Researcher: The target is a bacterial DUF2007 domain-containing protein, possibly a single domain of it: MPLAMVREYSTRIDADVARLALEAEGIPAVLFDAGVSSLGLGPIASARLMVDESDVDRAKKILDGATA

The starting minibinder has 81 residues: SLQSLKALARLLIKLAKNPKRSTSPRIRKRIVSLLRSQDIPRFKPDLERIASAVKGTKSAKEGRAVLKQNLDVFRRIVAAN

Where do they meet?

Modeller: On a helical face of the target, where nonpolar Val17, Leu20 and Ala21 lie among acidic Asp14, Asp16, Glu23 and Glu25. The binder covers it with its first two helices and the loop between them. All structures and binding outcomes here are a model's predictions, not laboratory measurements.

Researcher: Taking the start as the incumbent, the design to beat, what does tryptophan in place of Leu8 do in the binder's first helix?

Modeller: Predicted affinity decreases. Leu8 only grazes the target's Val17, and the mutant cannot be placed reliably. The bulky ring probably lacks room.

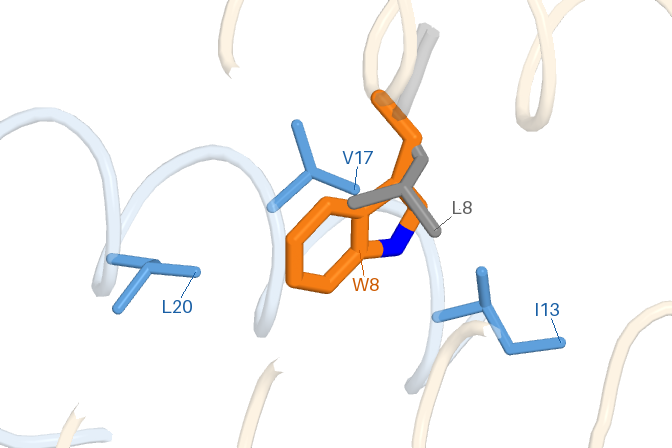
Tryptophan (orange) in place of the binder's Leu8 (gray), with target residues Ile13, Val17 and Leu20 in blue. The close-ups each come from a single predicted structure, whose polar contacts are dashed; some don't hold up in repeat predictions, and the text doesn't count them.

Researcher: And arginine in place of Ile27, in the second helix?

Modeller: That is a predicted loss. Ile27 rests against the target's Leu20 and Glu23, whereas arginine leaves the binding arrangement uncertain. A long, charged side chain seems ill suited to covering that leucine, even with an acid nearby.

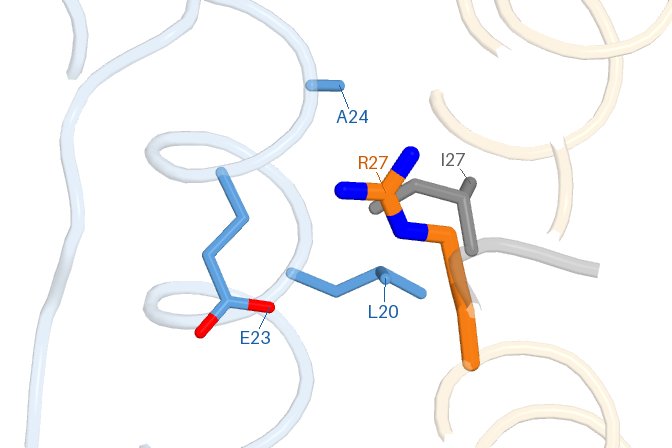
Arginine in place of Ile27, with the target's Leu20, Glu23 and Ala24.

Researcher: What about tyrosine in place of Leu34, further along that helix?

Modeller: It is predicted to diminish binding. Leu34 lies against the target's Asp16 and Val17, and with tyrosine no dependable complex emerges. The longer, rigid side chain may not fit there.

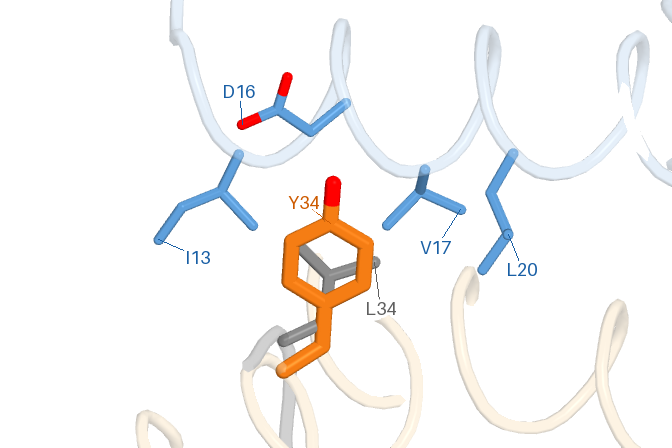
Tyrosine in place of Leu34, with the target's Ile13, Asp16, Val17 and Leu20.

Researcher: Serine in place of Arg26, in the same helix?

Modeller: Predicted affinity is essentially unchanged, and the incumbent stays. Arg26 forms a salt bridge with the target's Glu23, while serine makes no lasting contact. The bridge appears to contribute little, as is common when water competes for charged groups.

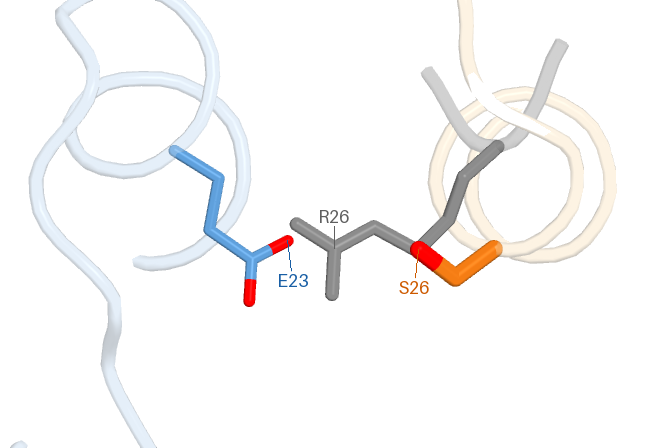
Serine in place of Arg26, with the target's Glu23.

Researcher: Next door, how does valine in place of Ile27 fare?

Modeller: Predicted affinity increases, and this mutant becomes the incumbent. Valine, one carbon smaller, keeps the contacts with the target's Leu20 and Glu23. The binder's Arg26 now leans against Glu23 instead of forming a salt bridge. A compact nonpolar group may let the helices settle together more comfortably.

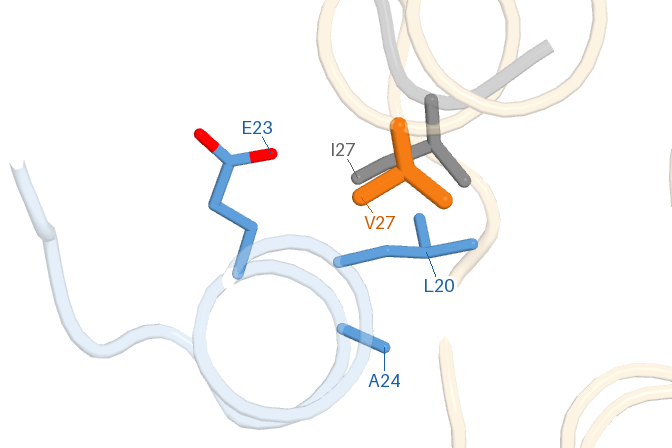
Valine in place of Ile27, with the target's Leu20, Glu23 and Ala24.

Researcher: With Val27 carried forward, what does arginine in place of Gln69 do in the fourth helix?

Modeller: It gives a predicted loss. Neither side chain consistently reaches the target, so the contacts do not explain it.

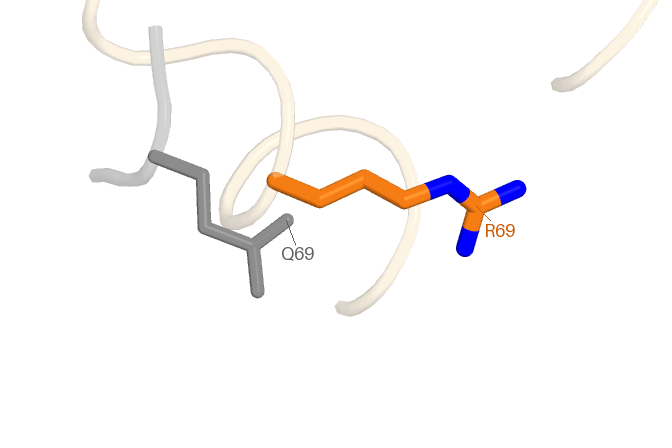
Arginine in place of Gln69, with no target residue near enough to show.

Researcher: And valine in place of Arg21, in the loop after the first helix?

Modeller: Predicted affinity is lower. Arginine's salt bridge to the target's Glu25 gives way to a contact with neighbouring Ala24, and the binder's Arg30 gains a bridge to the target's Asp16. Valine may be too short to engage Glu25, and the new contacts apparently do not compensate.

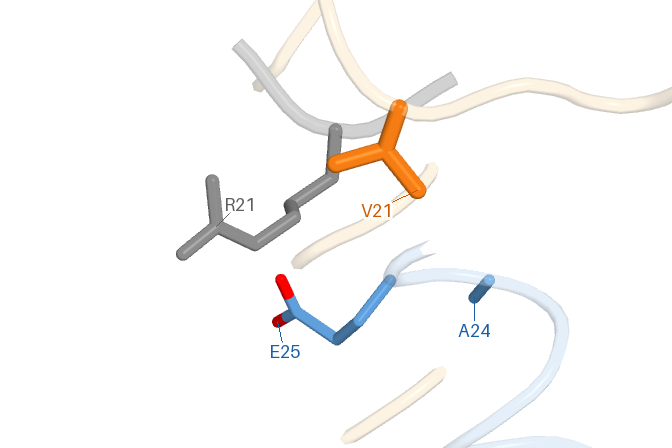
Valine in place of Arg21, with the target's Ala24 and Glu25.

Researcher: Back in the first helix, what about isoleucine in place of Leu8?

Modeller: This substitution is predicted to diminish binding. Leucine brushes the target's Val17 and Leu20, while isoleucine presses more firmly on Val17, so contact alone is no clear explanation. Isoleucine's branching near the backbone may suit this helical position less well.

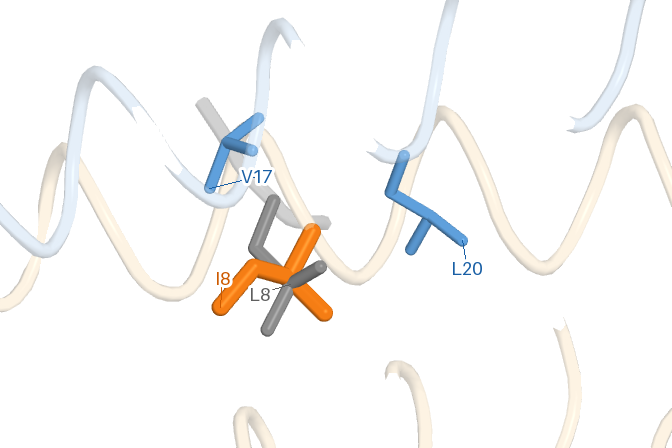
Isoleucine in place of Leu8, with the target's Val17 and Leu20.

Researcher: Leucine in place of Lys14, also in that helix?

Modeller: Predicted affinity decreases. Lysine skims the target's Gly65 and Ala66, whereas leucine holds no contact, although the binder's Ser22 gains a backbone hydrogen bond to the target's Ala24. Such light contacts explain little, but the position may prefer a polar residue.

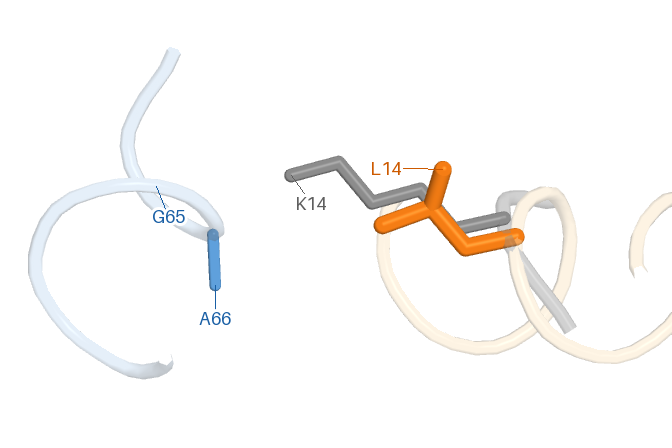
Leucine in place of Lys14, with the target's Gly65 and Ala66.

Researcher: What happens with lysine in place of Arg30, in the second helix?

Modeller: There is a predicted loss. Arginine lies along the target's Arg19 and Leu20 and pairs with its Glu23. Lysine still meets Leu20 and stays near Arg19's like charge, but no longer packs with Arg19 and pairs with the target's Asp16 instead. The binder's Arg26 also leaves Glu23. Arginine's reach and flat tip seem to matter beyond its charge.

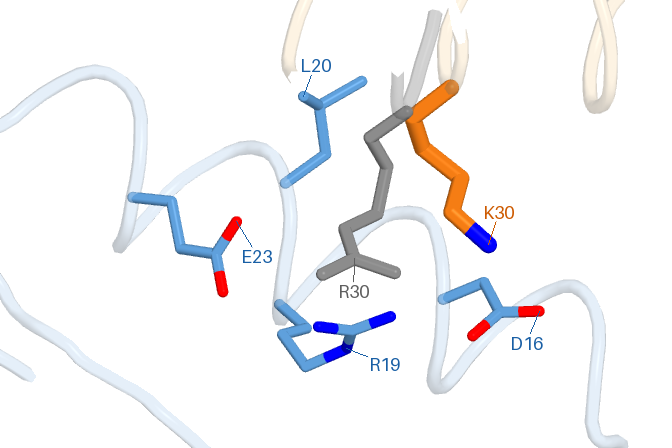
Lysine in place of Arg30, with the target's Asp16, Arg19, Leu20 and Glu23.

Researcher: And histidine in place of Val27?

Modeller: Predicted affinity is far lower. Valine nestles against the target's Leu20 and Glu23, but the histidine mutant has no trustworthy placement. Together with arginine and isoleucine, this suggests a tight space suited to a small nonpolar group.

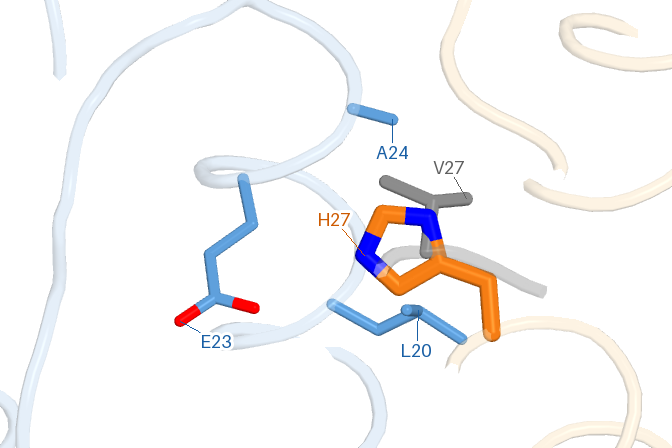
Histidine in place of Val27, with the target's Leu20, Glu23 and Ala24.

Researcher: How about asparagine in place of Ser4, early in the first helix?

Modeller: That brings a large predicted loss. Serine hydrogen-bonds to the target's Asp14, and with asparagine the docking becomes uncertain. Asparagine can also donate hydrogen bonds, so serine's small size and geometry are probably what count.

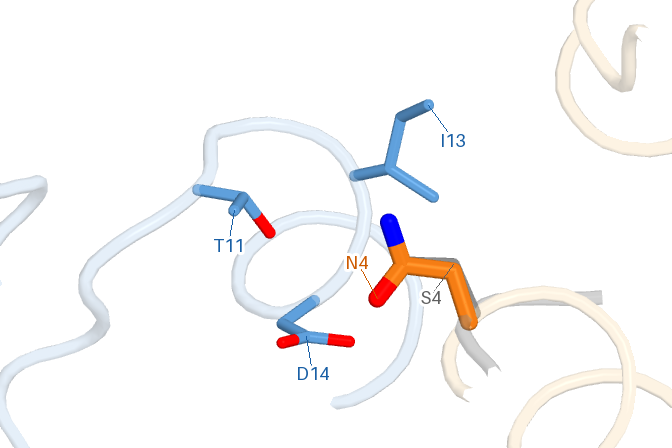
Asparagine in place of Ser4, with the target's Thr11, Ile13 and Asp14.

Researcher: Toward that helix's other end, asparagine in place of Leu15?

Modeller: Predicted affinity decreases sharply. Leu15 covers the target's Ala24, and the mutant yields no convincing complex. A polar amide is likely a poor partner for alanine's methyl group, and it may also weaken the helix.

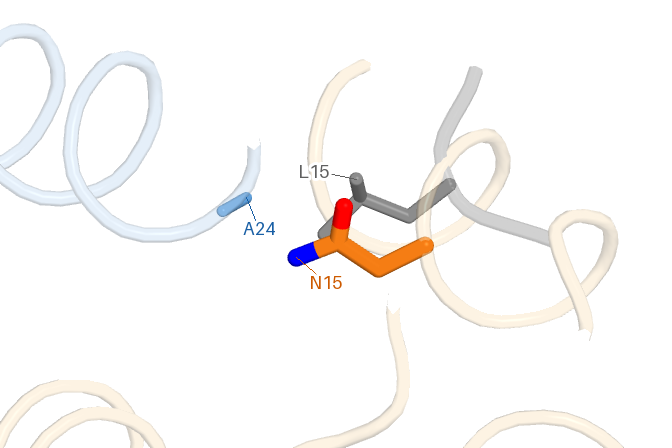
Asparagine in place of Leu15, with the target's Ala24.

Researcher: What does proline in place of Leu8 do?

Modeller: It is predicted to diminish binding greatly. Leucine touches the target's Val17 and Leu20 only lightly, yet with proline the binder has no reliable position. Proline lacks the backbone hydrogen a helix needs, so the damage is probably to the binder's fold.

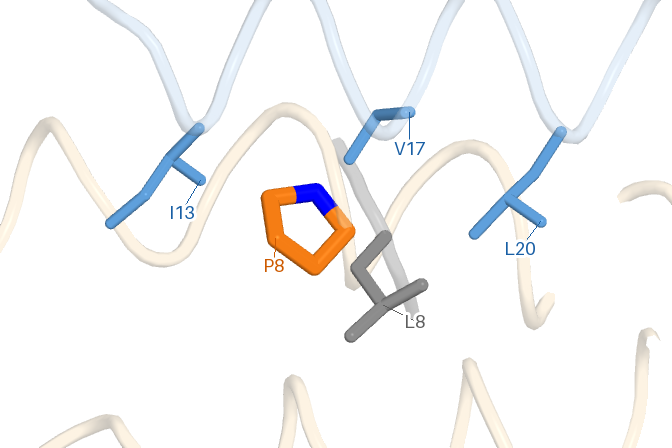
Proline in place of Leu8, with the target's Ile13, Val17 and Leu20.

Researcher: In the loop again, lysine in place of Arg21?

Modeller: Predicted affinity is lower. Lysine keeps the salt bridge with the target's Glu25 and rests against that residue, while the binder's Arg26 loses its contact with the target's Glu23. The cause is unclear, but preserving the charge pair is evidently not enough.

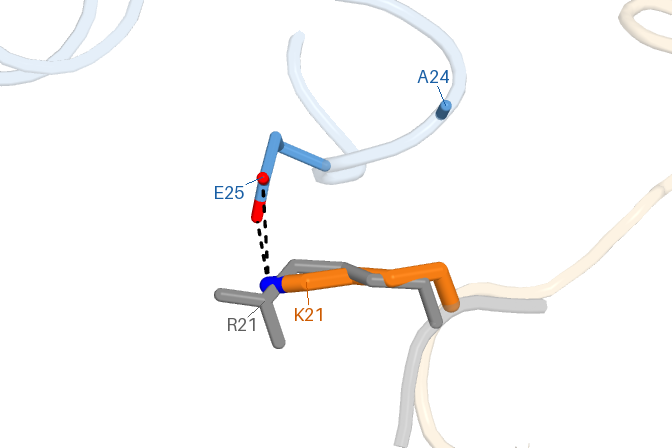
Lysine in place of Arg21, with the target's Ala24 and Glu25.

Researcher: And phenylalanine in place of Gln38, in the loop after the second helix?

Modeller: That is a large predicted gain, making this mutant the incumbent. Glutamine scarcely reaches the target's Ile13, whereas phenylalanine sits against it. The ring probably shields that nonpolar side chain from water, extending the hydrophobic interface.

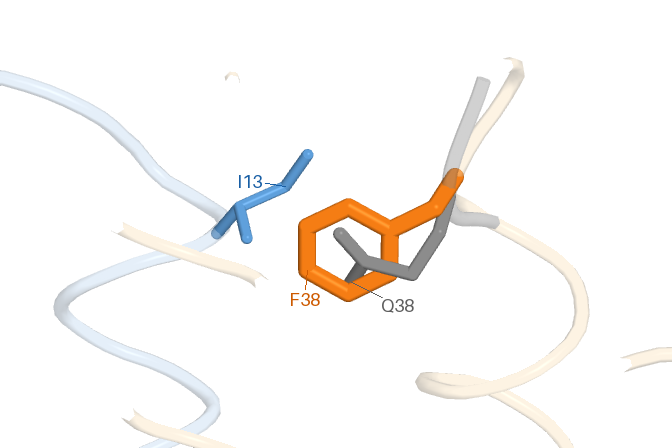
Phenylalanine in place of Gln38, with the target's Ile13.

Researcher: With Val27 and Phe38 carried forward, what about leucine in place of Arg21?

Modeller: It is predicted to boost binding, and is kept. The salt bridge to the target's Glu25 goes, but leucine lies against both Glu25 and Ala24, and the binder's Ser22 also settles onto that alanine. Valine meets only Ala24 and lysine only Glu25, so spanning both may matter more than charge. Those mutants lack Phe38, however, so the comparison is imperfect.

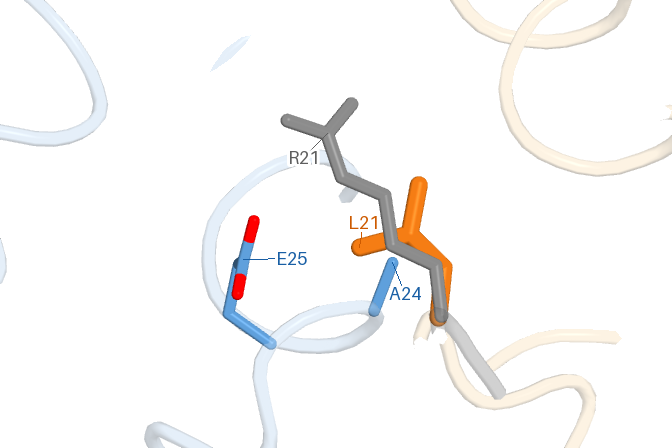
Leucine in place of Arg21, with the target's Ala24 and Glu25.

Researcher: Which design is best overall?

Modeller: The one combining Leu21, Val27 and Phe38, whose predicted affinity is far higher than the start's and whose interface is modelled with confidence: SLQSLKALARLLIKLAKNPKLSTSPRVRKRIVSLLRSFDIPRFKPDLERIASAVKGTKSAKEGRAVLKQNLDVFRRIVAAN

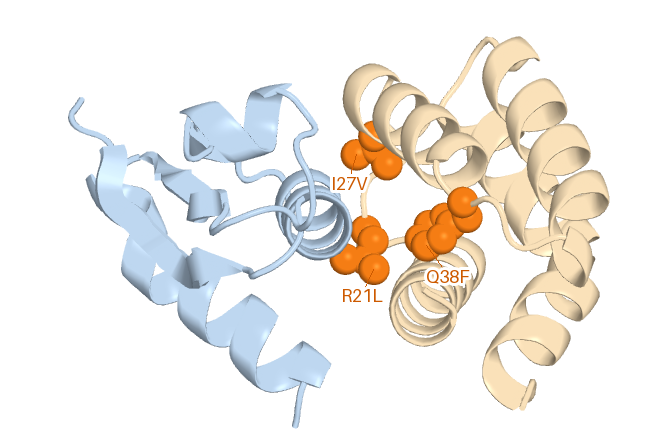
The final complex, with the target pale blue, the binder pale orange and the substituted Leu21, Val27 and Phe38 side chains as orange spheres.

Researcher: So what does this target want from a binder?

Modeller: The predictions favor closely fitted nonpolar cover along its helical face. The binder's Leu11, Val27, Ile31 and Leu34 surround the target's Leu20. At one end, the binder's aromatic Phe38 covers the target's Ile13, and at the other, its Leu15, Leu21 and Ser22 gather around the target's Ala24. Among polar contacts, they favor a small Ser4 bonding to the target's Asp14 and a long Arg30 reaching the target's Glu23, while salt bridges from binder positions 21 and 26 appear dispensable.

They also favor keeping the binder's Leu8, Lys14 and Gln69, despite little or no contact. They disfavor bulky or polar groups at 27, tyrosine at 34, valine or lysine at 21, asparagine at 4 or 15, and proline within the first helix.